Tuning a nanobody against Cmr5

The starting design is a 114-residue nanobody (VHH) that has no reliably predicted placement on its target, the bacterial CRISPR type III-B/RAMP module-associated protein Cmr5. All structures and changes in binding described here are computed, not measured.

Target sequence: MCGETIMSNNTMIRGLQQGRASFAYEYANQIDDKLKNKFKSLAKSFPMLVKTNGLGAAVAFLFSKKDKEMGMYKLVGDSIVEWLKKDDRYKNYGLERLTDLKSLAEGAIKLNSPEYRALTIEILAFFNWLRRFAEGLAEDKK

Starting nanobody: QVQLVESGGGLVQAEGSLRLSCLVSGDGFDKYALGWYRQAPGKQREFVARIFTKITIYYADSVRGRFTISKDNSKKTLYLQMGSLQPEDTAVYYCRLKYGDTYWGQGTQVTVSS

Numbering runs sequentially along each chain rather than by an antibody scheme. Substitutions are always in the binder, and each variant is compared with the parent sequence, the best design up to that point.

1. Problem: What follows from removing two CDR3 charges with K98I+D101N? Solution: Predicted affinity falls, and the parent sequence stays. Neither design settles into a dependable pose, so no contacts explain the loss.

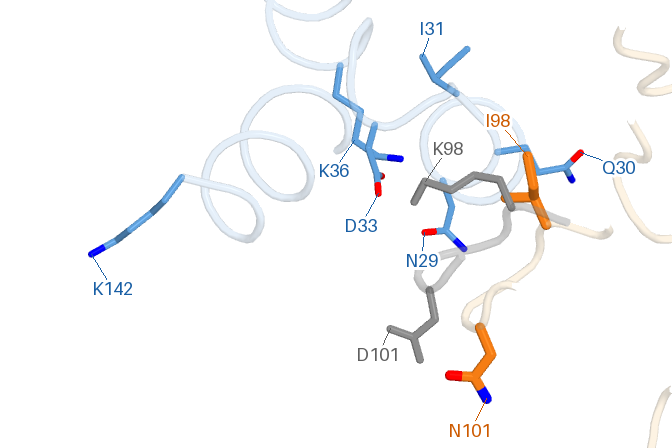
K98I+D101N near target N29, Q30, I31 and D33, with old side chains gray, new ones orange and target residues blue. Only one of the repeated predictions is pictured each time, with dashes for its possible hydrogen bonds; the text goes by what most predictions agree on, which may be fewer bonds.

2. Problem: How does I55M+G100L fare, with a flexible methionine in CDR2 and a leucine replacing glycine in CDR3? Solution: It is a predicted loss and is dropped. The binder's placement remains uncertain, and the two effects cannot be separated.

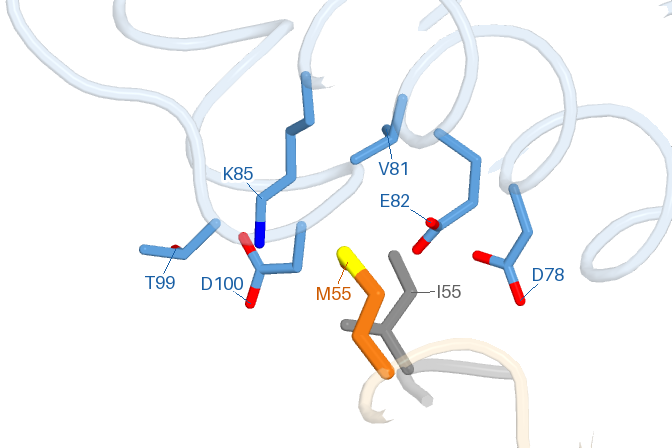
I55M near target D78, E82, K85 and T99.

3. Problem: What does T53Q+Y99F do, lengthening a polar CDR2 side chain and removing a CDR3 hydroxyl? Solution: Predicted affinity falls, so the pair is discarded. There is again no trustworthy pose from which to read a cause.

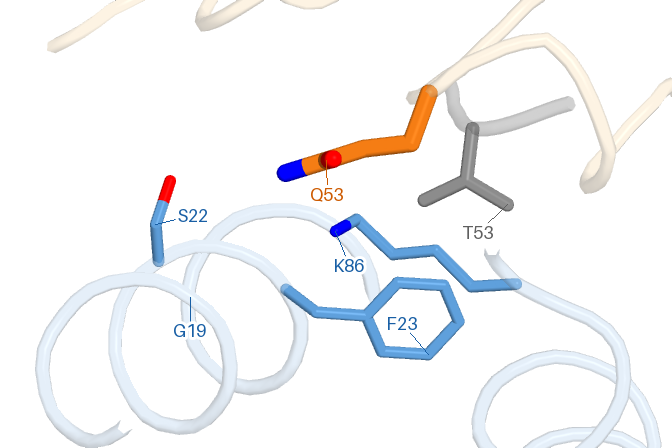
T53Q near target G19, S22, F23 and K86, with the old binder laid onto the new pose.

4. Problem: What comes of two conservative CDR2 substitutions, T53S+I55L? Solution: The result is a predicted loss, with the docking still too uncertain to interpret. The starting design remains the parent sequence.

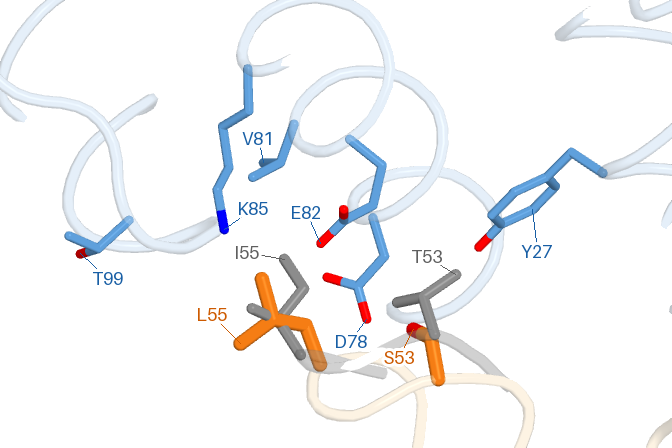
T53S+I55L near target Y27, E82, K85 and T99.

5. Problem: What happens when A33M+T56S enlarges a CDR1 side chain and trims one in CDR2? Solution: The modelled interface improves greatly, and a well-defined pose appears. Binder M33 lies against target Y27, Q30 and L75, and its backbone hydrogen-bonds to Q30. Binder S56 rests on target D78 and hydrogen-bonds to E82. Methionine plausibly fills a space between helices that alanine cannot reach, but neither substitution is tested alone. Both are carried forward.

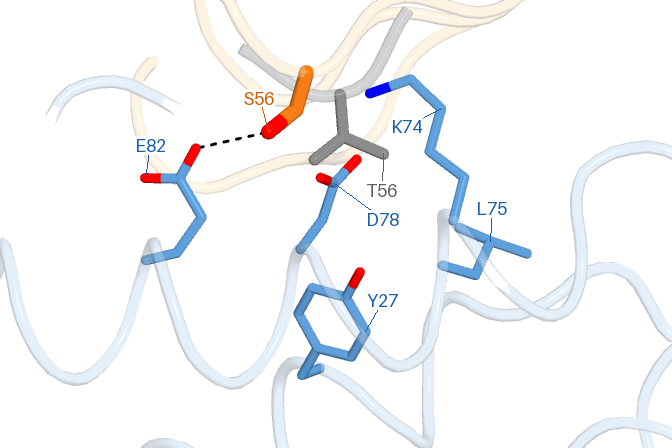
T56S near target K74, L75, D78 and E82.

6. Problem: What is the effect of adding a positive charge to CDR2 with I57K? Solution: Predicted affinity falls, and isoleucine stays. Either residue only grazes target K74. Binder Y58 loses its hydrogen bond to the backbone of target G71, although it gains contact with target D67, and binder M33 reaches target I31. The lost bond, or repulsion between the lysines, may outweigh those additions.

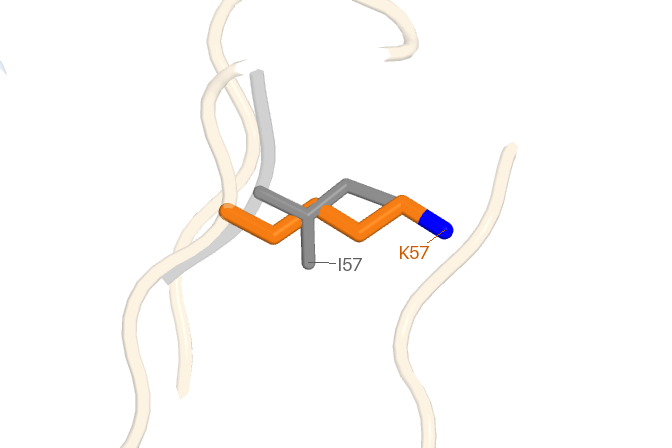
I57K, with no target residue close enough to be drawn.

7. Problem: How does Y58L do, trading a CDR2 aromatic ring for a branched aliphatic group? Solution: The modelled interface deteriorates, so tyrosine is retained. Leucine still sits against target loop residues M70 and G71, but has no hydroxyl to bond to the G71 backbone. Binder R50 also loses its bond to G71, and the backbones of binder K31 and M33 lose theirs to target Q30. New contacts, including a salt bridge from binder R64 to target D67, apparently do not compensate.

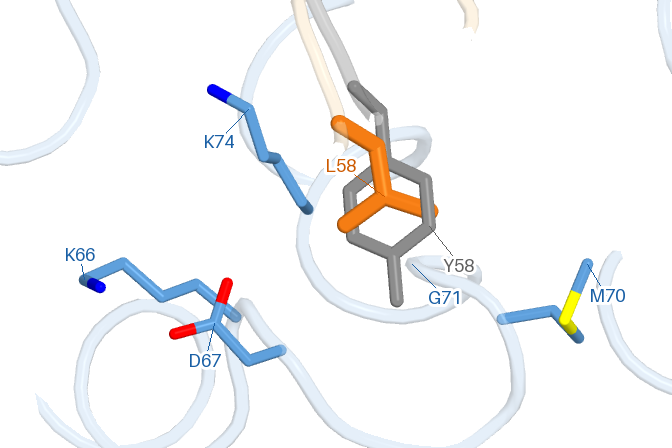
Y58L near target D67, M70, G71 and K74.

8. Problem: What does I55L do alone, moving a branch point in a CDR2 side chain? Solution: Predicted affinity rises sharply, and this variant becomes the parent sequence. Isoleucine touches target T99, whereas leucine reaches K85 as well, perhaps fitting the nonpolar stem of that lysine. Binder S56 gains packing with target E82, and binder R64 pairs with target D67. Binder K98 exchanges a hydrogen bond to the target N29 backbone for contact with I31. The same substitution was part of a predicted loss in variant 4, where it came with T53S and without A33M+T56S, so context seems to matter.

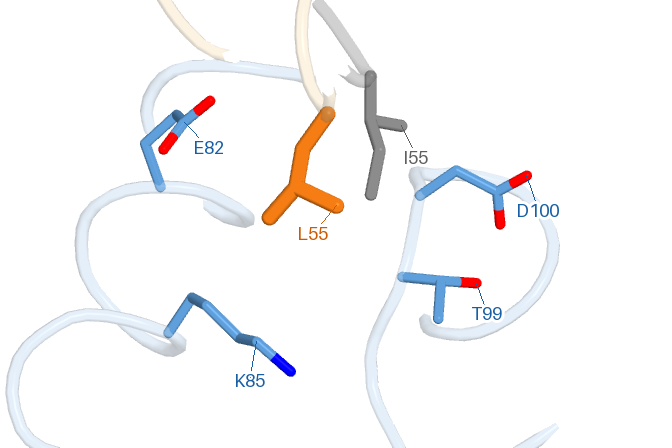
I55L near target E82, K85, T99 and D100.

9. Problem: What if Y99H puts a smaller, more polar ring in CDR3? Solution: A large predicted loss rules it out. Tyrosine lies against target E26 and Q30, while histidine offers only a hydrogen bond to E26. The backbone of binder G100 gains a bond to target N29, but covering this helix surface appears more valuable than adding polar contacts.

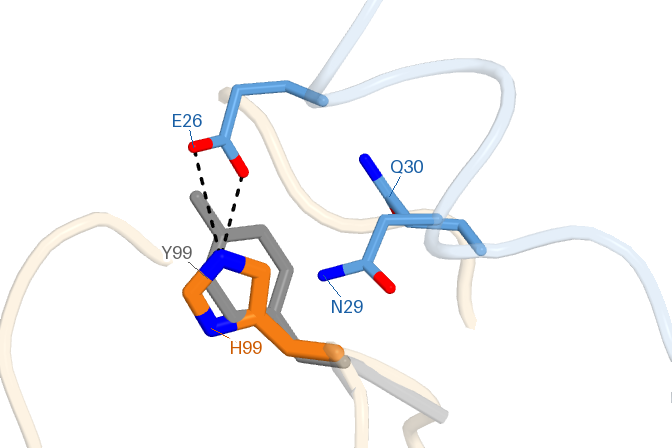
Y99H near target E26, N29 and Q30.

10. Problem: How does the design respond to R96D, a charge reversal in CDR3? Solution: Predicted affinity falls steeply, and arginine is kept. Binder R96 forms a salt bridge with target D32, whereas the variant can no longer be placed reliably. Aspartate would face both D32 and D33 of the target, making repulsion a likely cause.

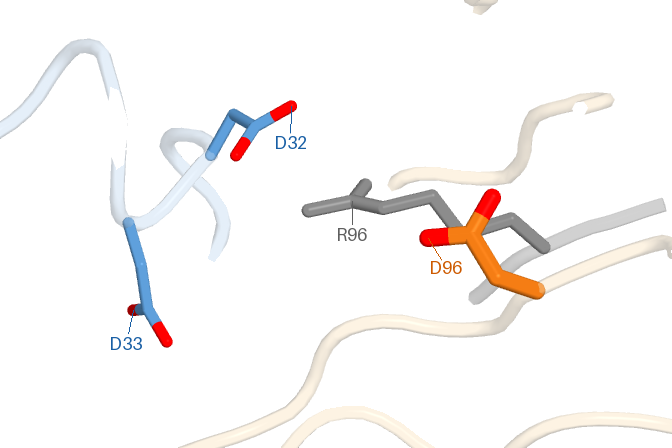
R96D near target D32 and D33.

11. Problem: What results from shrinking two CDR2 side chains with T53S+Y58A? Solution: The modelled interface deteriorates markedly, and neither substitution is kept. Binder S53 preserves the hydrogen bond to target E82 but loses threonine's packing there. Binder A58 merely brushes target G71, giving up tyrosine's hydrogen bond and its contact with M70. The backbone-to-backbone bond between binder G100 and target N29 also disappears. Variant 7 suggests that losing tyrosine contributes, though T53S may share the cost.

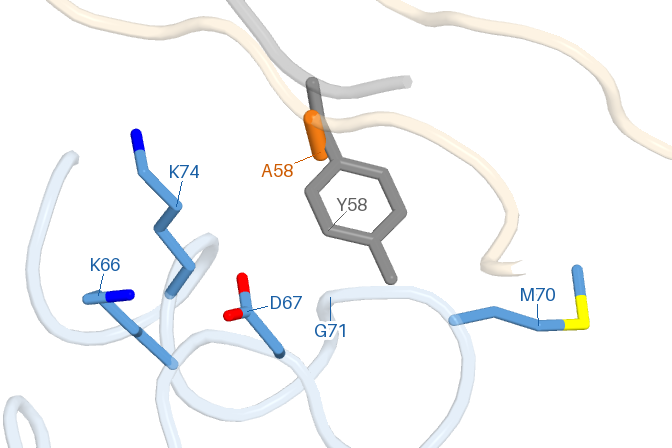
Y58A near target D67, M70, G71 and K74.

12. Problem: Where does Y99M lead, replacing the CDR3 ring with a flexible nonpolar chain? Solution: Predicted affinity is essentially unchanged, and the parent sequence stands. Methionine rests on target N29 and Q30 instead of E26 and Q30, and binder G100 gains a backbone hydrogen bond to N29. That bond also appears with histidine, so retained packing, particularly on Q30, better explains why methionine is tolerated.

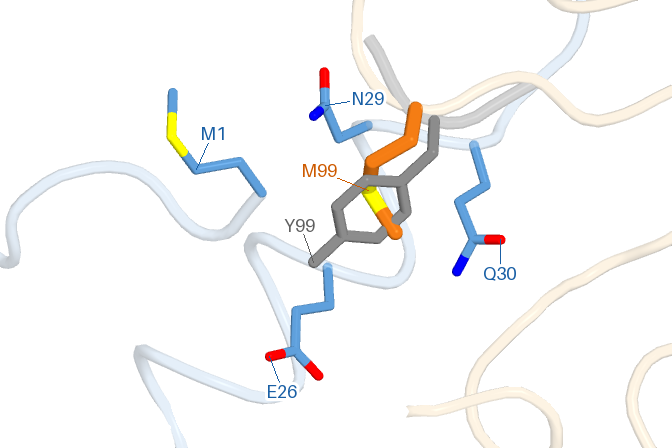
Y99M near target E26, N29 and Q30.

13. Problem: What does R50L bring, making a charged CDR2 position hydrophobic? Solution: It brings a large predicted loss and is rejected. Arginine hydrogen-bonds to the backbone of target M70 and G71 and leans on L75. With leucine, no dependable pose remains, probably because its shorter side chain has no hydrogen-bond donors to hold that loop.

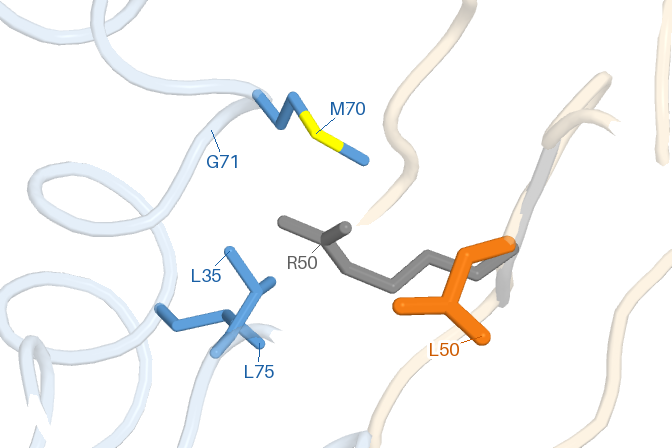
R50L near target L35, M70, G71 and L75, with the variant laid onto the earlier design's pose.

14. Problem: How does Y32K fare, exchanging a CDR1 ring for a positive charge? Solution: Predicted affinity holds about level, so the parent sequence stays. Both residues make only glancing contact with target Q30, which may explain the tolerance. Added contacts from binder L55 to target E82 and from binder G100 to target N29 yield no clear predicted gain.

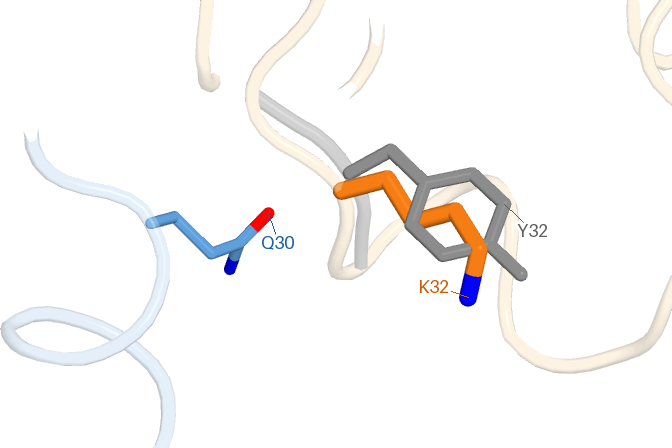
Y32K near target Q30.

15. Problem: What happens when S56P+Y58R introduces a proline and an arginine into CDR2? Solution: Predicted affinity falls heavily, and the variant is set aside with its placement unresolved. In the parent sequence, binder S56 engages target D78 and E82, while binder Y58 holds target M70 and G71. Proline cannot donate a hydrogen bond and may distort CDR2, and arginine may fit poorly in place of the ring, but their effects are not separated.

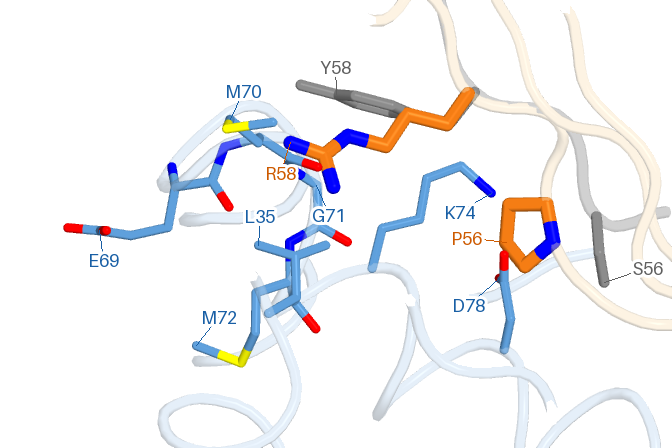
S56P+Y58R near target M70, G71, K74 and D78, with the variant laid onto the earlier design's pose.

The best design is variant 8, which carries A33M+I55L+T56S and shows a large predicted gain over the start, with a confidently modelled interface.

Final nanobody: QVQLVESGGGLVQAEGSLRLSCLVSGDGFDKYMLGWYRQAPGKQREFVARIFTKLSIYYADSVRGRFTISKDNSKKTLYLQMGSLQPEDTAVYYCRLKYGDTYWGQGTQVTVSS

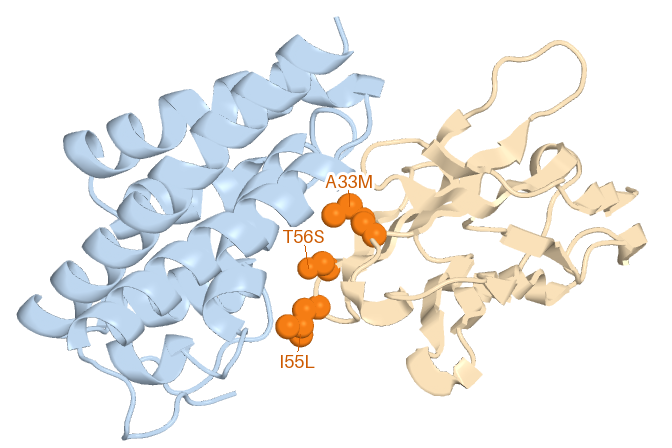
The final complex, with the target pale blue, the binder pale orange and the A33M+I55L+T56S side chains as orange spheres.

Against Cmr5, the predictions favor nonpolar packing on the helices combined with well-placed polar anchors. For packing, they favor binder L55 against target K85 and T99, and tyrosine or methionine at binder position 99 over target Q30. Binder M33, against target Y27, Q30 and L75, is favored together with binder S56, which joins T53 in hydrogen-bonding to target E82.

For anchoring, they favor binder R50 and Y58, whose side chains both pack and bond to the backbone of the target loop at M70 and G71, and a positive binder R96 opposite target D32. Binder position 32 accepts either tyrosine or lysine. The predictions argue against an acid at binder position 96, lysine at 57, histidine at 99, and side chains at 50 or 58 that cannot form hydrogen bonds.